The target is Putative zinc ribbon domain-containing protein.

Target sequence: MENMNYCQSCAMPMGEGEKLFGTNLDGSKNEDYCKYCFKDGEFIADISMDEMIEGCIPHVVNANSTMTEESARAMMKEVFPKLKRWSK

Starting minibinder sequence: GPMTLAERPVAAGGTVEASRHAVEANMLELLAKRVERAKREGRPEARRLVEGFEEMLEFFEEWVKLVGNEKTREFLEKMKRFFERARN

Predicted complex (target, then binder):
């Protein structure tokens, strides 16, 4: 299966290799979650999906001149529920 | 003209991909609040949180060097100043 290396918590692309992988409690790499979201077997930020989305919106808009708050919110509301962290 | 950026990310299934540093920035803000609270309360996890903040800051800085703009650079400097205070 071709690898779609996206963090299952924040949707960021992780690329090939282990550079951006988070870590399990035993120190091994976690292939599902990135270093930003997951360290030592737990999520770094204990927040809801909606809190994650709303916190990202201003930064998305600041970084991408083609995005609005509404388009960023709509995009993340479409993508995030499909990620492992939020799909349960 | 050519396909817009919004069309390309959607077509690739990675619509948040172009907003990677926005996720990093959001996580930095969330972690900074936890660090402030932990230090103010004298909690033992404060040092661990500061270490996590430093690691995320390194990720964000690399992104800013590659694709940053004036607003993301200003945010980076703000977070660097926070880190300097937090580790002292």
């Amino acid at each position: 299966m071709e690898n779609m290396n996206y963090c299952q918590s924040c949707a960021m692309p992780m690329g090939e290799g282990e550079k951006l992988f988070g870590t399990n409690l035993d120190g091994s790499k976690n292939e599902d979650y990135c270093k930003y979201c997951f360290k030592d077997g737990e999520f770094i930020a204990d927040i809801s999906m909606d809190e994650m989305i709303e916190g990202c919106i201003p930064h998305v808009v600041n970084a991408n001149s083609t995005m609005t708050e509404e388009s960023a919110r709509a995009m993340m509301k479409e993508v995030f529920p499909k990620l492992k962290r939020w799909s349960k | 003209g050519p396909m817009t950026l919004a069309e390309r990310p959607v077509a690739a299934g990675g619509t948040v991909e172009a907003s990677r540093h926005a996720v990093e920035a959001n996580m930095l803000e969330l972690l900074a609040k936890r660090v402030e609270r932990a230090k103010r309360e004298g909690r033992p996890e404060a040092r661990r949180l500061v270490e996590g903040f430093e690691e995320m800051l390194e990720f964000f800085e690399e992104w800013v060097k590659l694709v940053g703009n004036e607003k993301t650079r200003e945010f980076l400097e703000k977070m660097k100043r926070f880190f300097e205070r937090a580790r002292n």

All structures and outcomes described here are computed predictions, and none has been tested by experiment.

## Candidate 1: V16A/F59M

Each candidate is made from, and compared with, the baseline: the best design so far, initially the starting sequence. Binder Val16, in helix 2, grazes target Ala11, while binder Phe59, in helix 3, rests against target Lys35 and Tyr36. The predicted consequence of V16A/F59M is preserved binding, so the baseline stays.

Ala16 makes no lasting contact, and Met59 keeps both of phenylalanine's partners, suggesting that a ring is optional there. The binder shifts, adding some helix 2 packing but losing its Arg48 salt bridge to target Asp40.

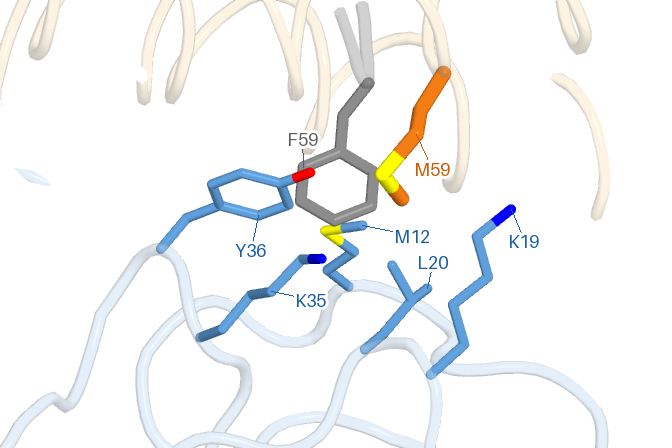
F59M near target Lys35 and Tyr36, with the old side chain in gray, the new one in orange and target residues in blue. Dashes in these pictures mark polar contacts in a single prediction; only those that persist from model to model count as bonds in the text.

## Candidate 2: R48S/N69M

Binder Arg48, in helix 3, pairs with target Asp40, and the binder's loop residue Asn69 hydrogen-bonds to the backbone of target Asn62. The R48S/N69M variant is predicted to bind the target worse and is dropped.

It cannot be placed reliably on the target. Serine has no charge and methionine's side chain cannot donate a hydrogen bond, so either edit could be responsible.

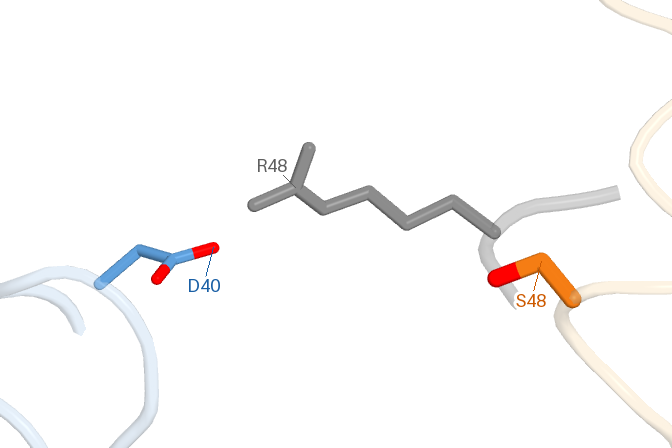
R48S shown with target Asp40.

## Candidate 3: L31I

Binder Leu31, in helix 2, only brushes target Ile44. In silico, the L31I variant's affinity is on par with the baseline, which is retained.

Ile31 sits more firmly against Ile44, but binder Arg48 loses its salt bridge to target Asp40. The changes may offset each other, or both may matter little.

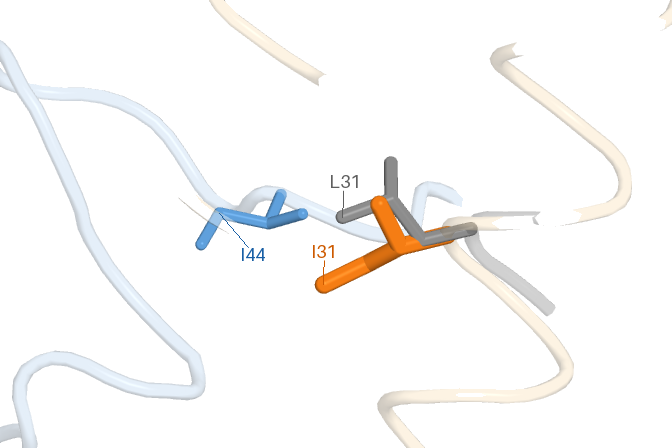
L31I beside target Ile44.

## Candidate 4: E24D/E62D

Binder Glu24, in helix 2, lies against target Tyr36, whereas binder Glu62, in helix 3, has no consistent target partner. E24D/E62D gives what is expected to be a poorer binder than the baseline, and is set aside.

No dependable binding pose emerges. Both edits keep the charge and remove one methylene group, but this pair alone cannot show which shortening matters.

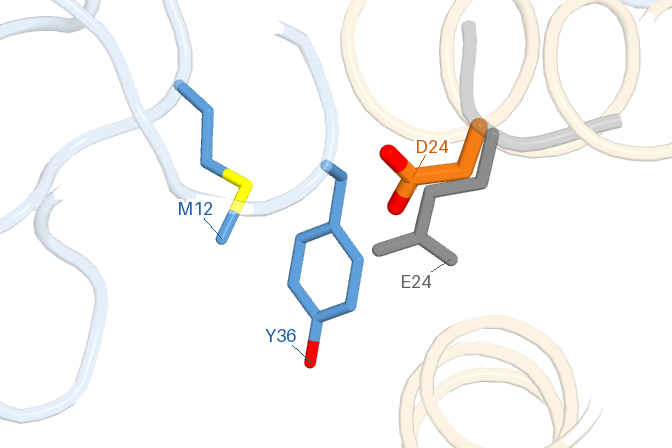
E24D with target Met12 and Tyr36.

## Candidate 5: E24D

Here binder Glu24, the neighbor of target Tyr36, is shortened alone. Note that E24D weakens predicted affinity for the target, so it is not kept.

The pose is again uncertain, showing that this edit suffices to do harm. Aspartate probably offers the tyrosine ring less nonpolar surface and has less reach to move its charge toward water.

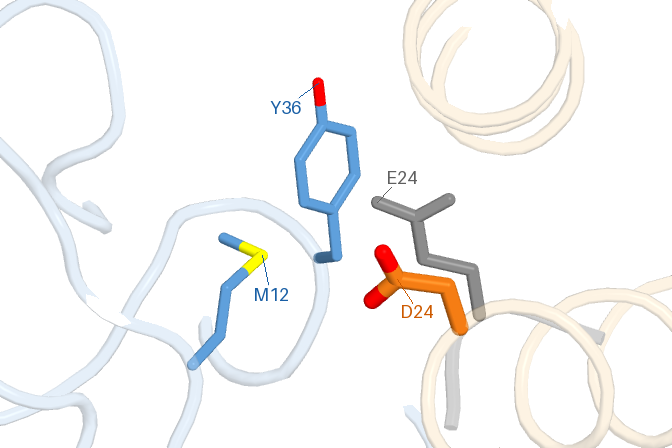
E24D as a single edit, with target Met12 and Tyr36.

## Candidate 6: E24P/M27R

In helix 2, binder Glu24 meets target Tyr36, and binder Met27 nestles against target Ala45 and Met52. With E24P/M27R in place, the binder is predicted to bind worse, and the baseline stands.

The modelled complex is too uncertain to read contacts from. Proline may disrupt the helix, and arginine may put a charge into a nonpolar patch, but their effects are not separated.

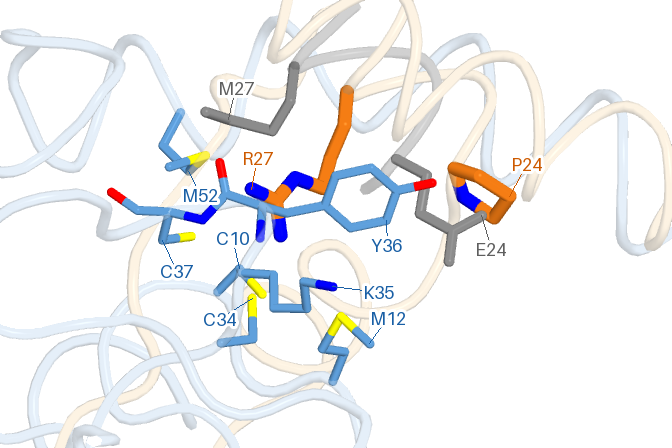
E24P/M27R laid onto the baseline's pose, with target residues including Met12, Tyr36 and Met52.

## Candidate 7: A22W/M56H

Binder Ala22, in helix 2, fits against target His59 and Val60, and binder Met56, in helix 3, touches target Tyr36. The computed consequence of A22W/M56H is weakened binding, so neither edit is kept.

The binder finds no convincing placement. Tryptophan may be too large for alanine's space, or histidine may be a poorer partner for Tyr36 than flexible, nonpolar methionine.

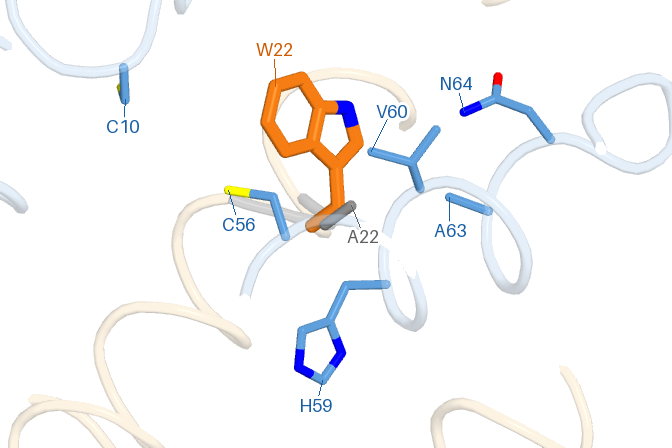
A22W among target residues including Cys56, His59 and Val60.

## Candidate 8: S19F

Binder Ser19, in helix 2, makes only glancing contact with target Val60 and Met75. The S19F variant turns out to bind better in the prediction and becomes the baseline.

Phe19 reaches target Ala11, Met75, Met76 and Phe80, and binder Met27 gains contact with target Tyr36. The ring likely covers a hydrophobic patch that small, polar serine leaves unfilled.

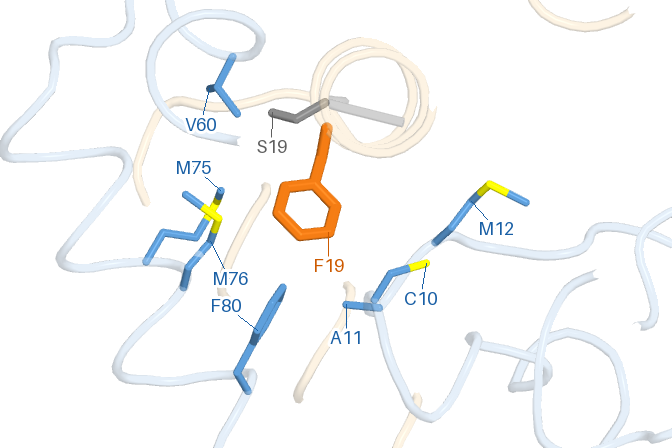
S19F with target residues including Ala11, Met75, Met76 and Phe80.

## Candidate 9: P2I

Binder Pro2, in the N-terminal loop, has no persistent contact with the target. P2I gives a binder expected to match the baseline, and is not carried forward.

Ile2 does not engage the target either, which probably explains why its hydrophobic side chain adds nothing.

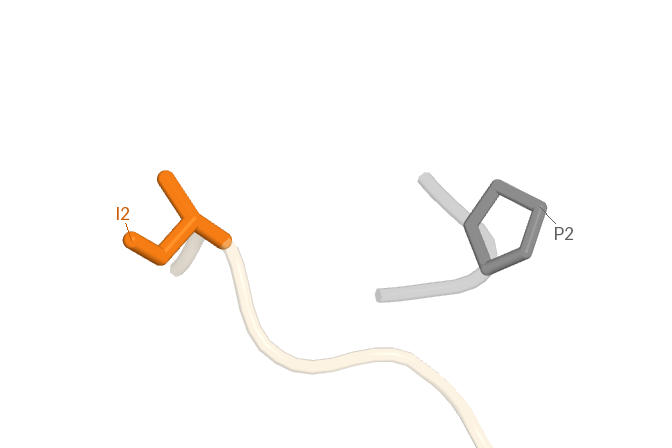
P2I with the old binder laid onto the new pose and no target residue close enough to draw.

## Candidate 10: P9W

Binder Pro9, in helix 1, also lacks a regular target partner. P9W leaves predicted affinity about as it is, and the baseline is unchanged.

Trp9 lies against target Val60, Ala63 and Asn64, and binder Thr4 and Leu5 gain contacts. However, binder Phe19 leaves target Met75 and Met76, and binder Asn69 loses its hydrogen bond. These losses may cancel the gains.

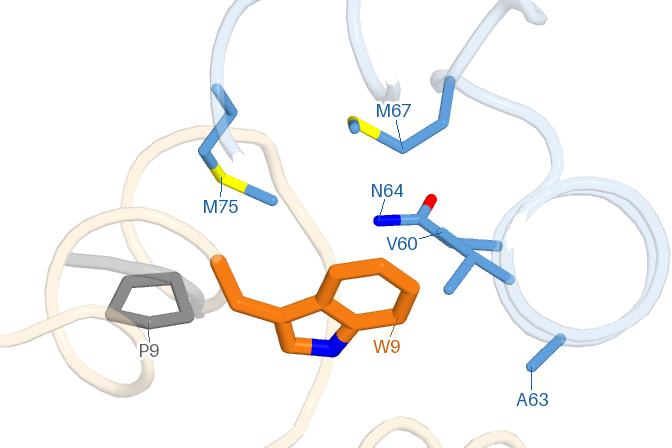
P9W near target Val60, Ala63 and Asn64, with the old binder laid onto the new pose.

## Candidate 11: R20Q/R34D

In helix 2, binder Arg20 lies along target Met12 and Pro13, and binder Arg34 hydrogen-bonds to the backbone of target Ile44. With R20Q/R34D in place, modelled binding is much the same, so the pair is not adopted.

Gln20 keeps only Pro13, Asp34 just skims Ile44, and binder Phe19 loses target Met75. Neither arginine appears essential.

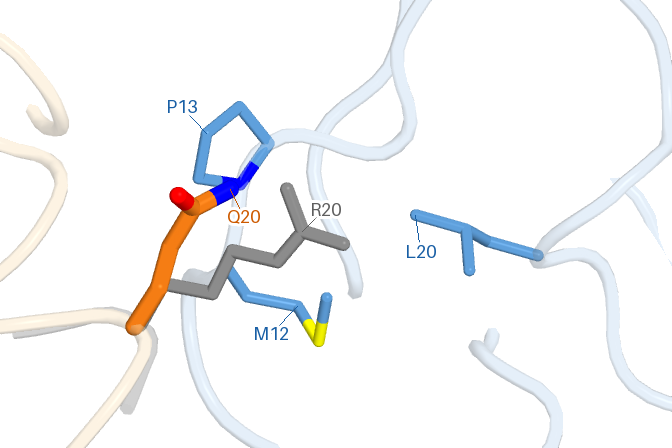
R20Q with target Met12, Pro13 and Leu20.

## Candidate 12: V16D

In the current baseline, binder Val16, early in helix 2, touches target Pro13. The expected consequence of V16D is preserved binding, and valine stays.

Asp16 grazes target Tyr6 and Pro13. Binder Phe19 gains target Val60, while binder Thr72 loses target Ala63. Tolerance of aspartate here, and alanine earlier, suggests a partly exposed position.

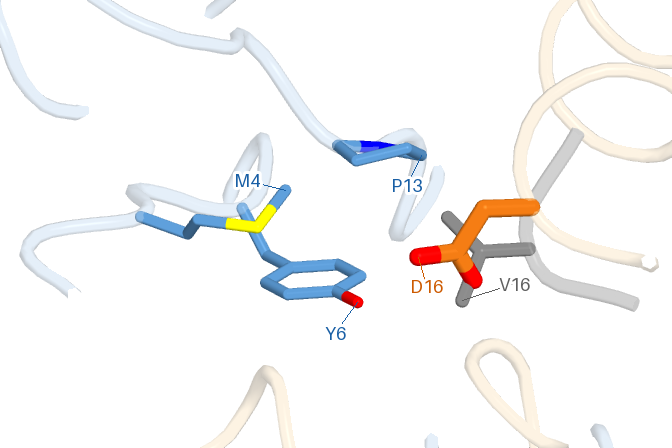
V16D with target Met4, Tyr6 and Pro13.

## Candidate 13: T15Q

Binder Thr15, in the loop before helix 2, scarcely reaches target Asn64. The T15Q variant is predicted to bind about the same and is not retained.

The longer Gln15 leans on target Met67, but a polar loop residue may bury too little surface to matter.

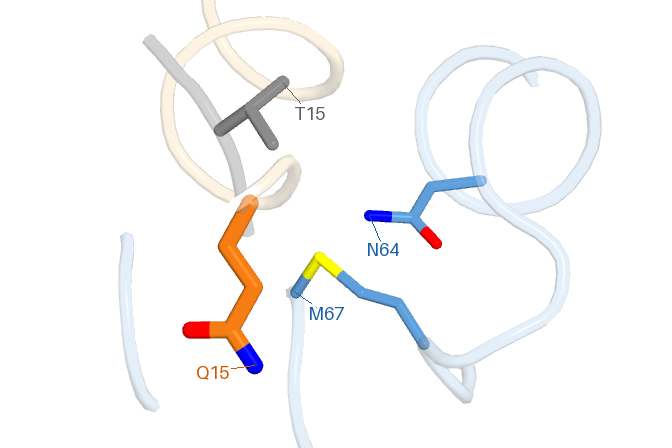
T15Q with target Asn64 and Met67.

## Candidate 14: L5G/E29M

Binder Leu5, in helix 1, contacts target Val79, and binder Glu29, in helix 2, hydrogen-bonds to target His59. In silico, the L5G/E29M variant's affinity declines relative to the baseline, so it is discarded.

Neither new residue holds on to the target. Glycine removes a hydrophobic side chain and may loosen its helix, while methionine lacks the carboxylate that partnered the histidine. Either could explain the decline.

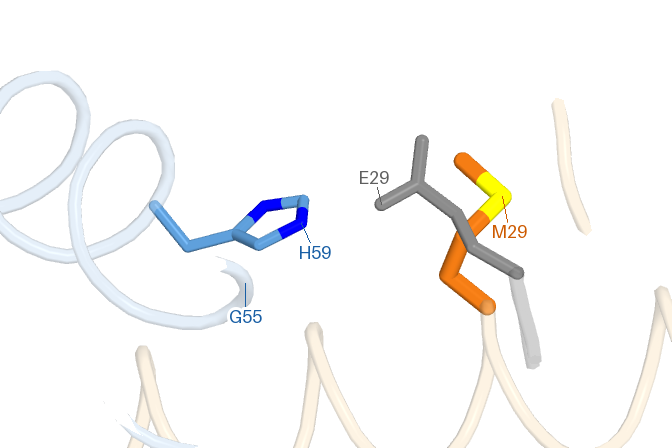
E29M with target Gly55 and His59.

## Candidate 15: R20E/E29D

Binder Arg20 rests on target Met12 and Pro13, and binder Glu29 bonds to target His59. R20E/E29D yields a binder predicted to be on par with the baseline, which remains in place.

Glu20 retains Pro13 and Asp29 retains the hydrogen bond, though binder Met27 loses target Tyr36. Position 20 seems to tolerate charge reversal, and at position 29 an acceptor may matter more than length.

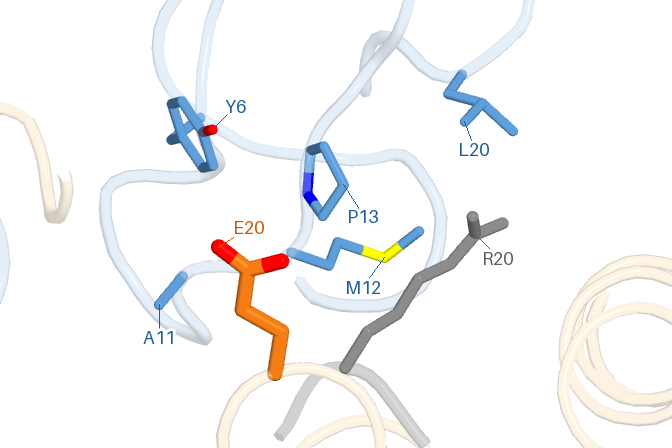
R20E near target Met12, Pro13 and Leu20.

## Candidate 16: E24V

In this baseline, binder Glu24 makes only light contact with target Met12 and Tyr36. E24V improves predicted affinity for the target and joins S19F in the new baseline.

Val24 settles against Tyr36. Binder Leu5 and Phe19 gain target Ala11 and Cys10 respectively, and binder Glu55 forms a salt bridge with target Lys39. Since valine and aspartate are both short, the contrast with E24D suggests that nonpolar surface is what suits this tyrosine.

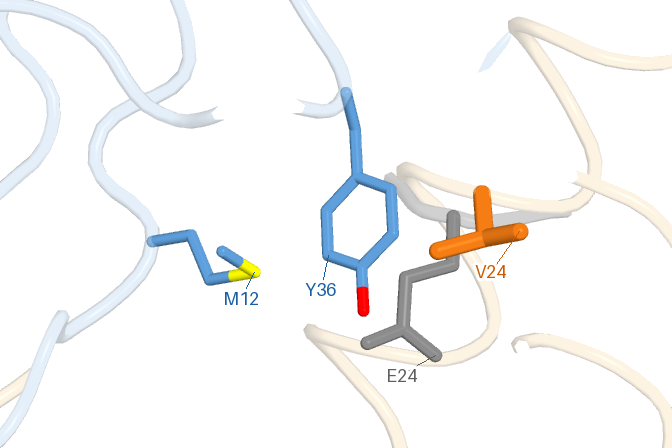
E24V with target Met12 and Tyr36.

## Candidate 17: F19N/E29P

Binder Phe19 now contacts target Cys10, Ala11, Met12 and Phe80, while binder Glu29 still bonds to target His59. With F19N/E29P in place, the binder is predicted to bind far worse, and both edits are dropped.

Asn19 merely brushes target Asn64, and Pro29 has no stable partner. The pose moves, gaining contacts at target Glu42, Phe43 and Ile44 but losing others at target Lys39, Asn62 and Ala63. Lost hydrophobic burial, the missing bond to His59 and a proline within helix 2 could all contribute.

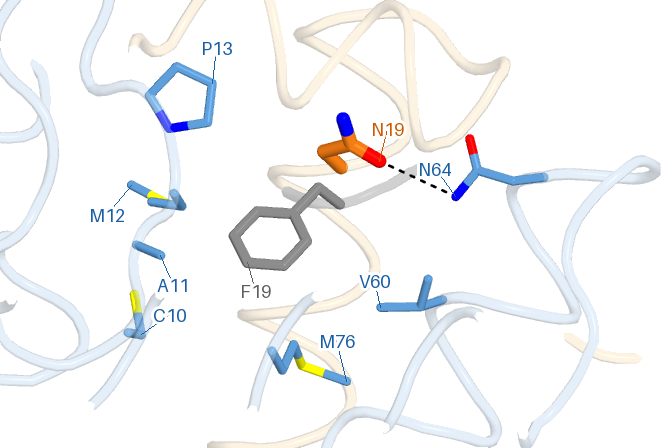
F19N with target residues including Cys10, Ala11, Met12 and Asn64.

## Candidate 18: P9F/G14Y

Neither binder Pro9, in helix 1, nor binder Gly14, in the following loop, consistently touches the target. The predicted consequence of P9F/G14Y is greatly strengthened binding, and both edits enter the baseline.

Phe9 presses against target Val60, Met67, Ala72 and Met75. Tyr14 covers target Val60, Ala63, Asn64 and Met67 and hydrogen-bonds to the Val60 backbone. Nearby contacts rearrange, with binder Arg8 gaining target Val79 and binder Phe19 losing target Cys10. The rings probably bury a largely nonpolar surface together. Neither can be credited alone, and P9W shows that an aromatic residue at position 9 does not guarantee a gain.

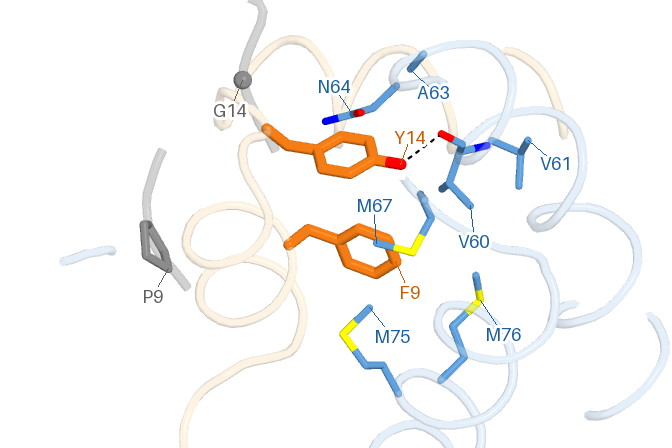
P9F/G14Y near target Val60, Ala63, Asn64, Met67 and Met75.

## Candidate 19: H21M/F59D

Binder His21, in helix 2, has no lasting target contact in this baseline, and binder Phe59, in helix 3, rests on target Tyr36. The H21M/F59D variant is predicted to bind the target better and becomes the baseline.

Met21 only grazes target Ala63. Asp59 stays against Tyr36, hydrogen-bonds to it and forms a salt bridge with target Lys35. Binder Glu29 also adds packing against target His59. Aspartate's polar interactions, unavailable to phenylalanine or methionine, are a plausible explanation, although the edits are not tested separately.

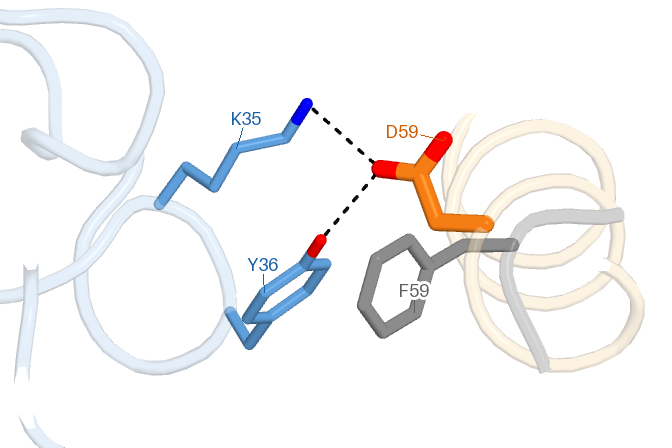
F59D with target Lys35 and Tyr36.

## The resulting design

The best design overall carries P9F/G14Y/S19F/H21M/E24V/F59D and is predicted to bind far better than the start.

Final sequence: GPMTLAERFVAAGYTVEAFRMAVVANMLELLAKRVERAKREGRPEARRLVEGFEEMLEDFEEWVKLVGNEKTREFLEKMKRFFERARN

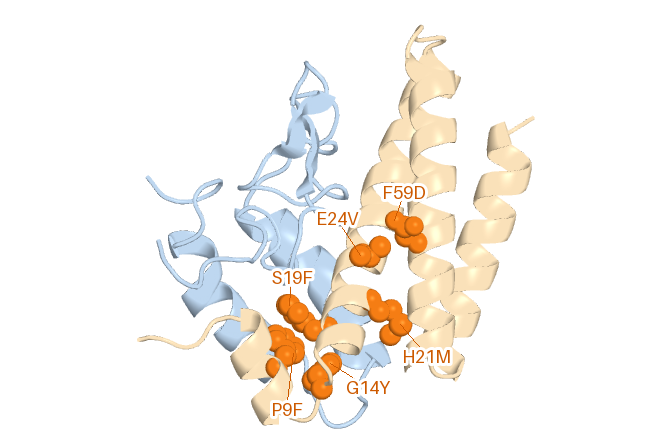
The whole final complex, with the target in pale blue, the binder in pale orange and side chains that differ from the start as orange spheres.

## What this target wants from a binder

The predictions favor broad hydrophobic coverage of the target surface formed by Val60, Met67, Met75, Met76, Val79 and Phe80. Binder Leu5, Phe9 and Tyr14 supply it, with the tyrosine adding a hydrogen bond to the target backbone. Phenylalanine is also favored at binder position 19, although its partners change between designs and it ends up against target Pro13.

Along binder helix 2, the favored arrangement has small Ala22 against target His59 and Val60, nonpolar Val24 and Met27 against target Tyr36, and an acidic residue at position 29 to bond with target His59. In helix 3, binder Asp59, introduced together with Met21, complements target Lys35 and Tyr36. Binder positions 2, 15, 16, 20, 31 and 34 tolerate the substitutions tried, without predicted benefit.

The clearest thing to avoid is aspartate at binder position 24. On the less direct evidence of paired edits, the predictions also disfavor prolines within helix 2, bulk at position 22 together with histidine at 56, charge at 27, loss of the hydrophobic side chains at 5 or 19, and removing Arg48 and Asn69 together.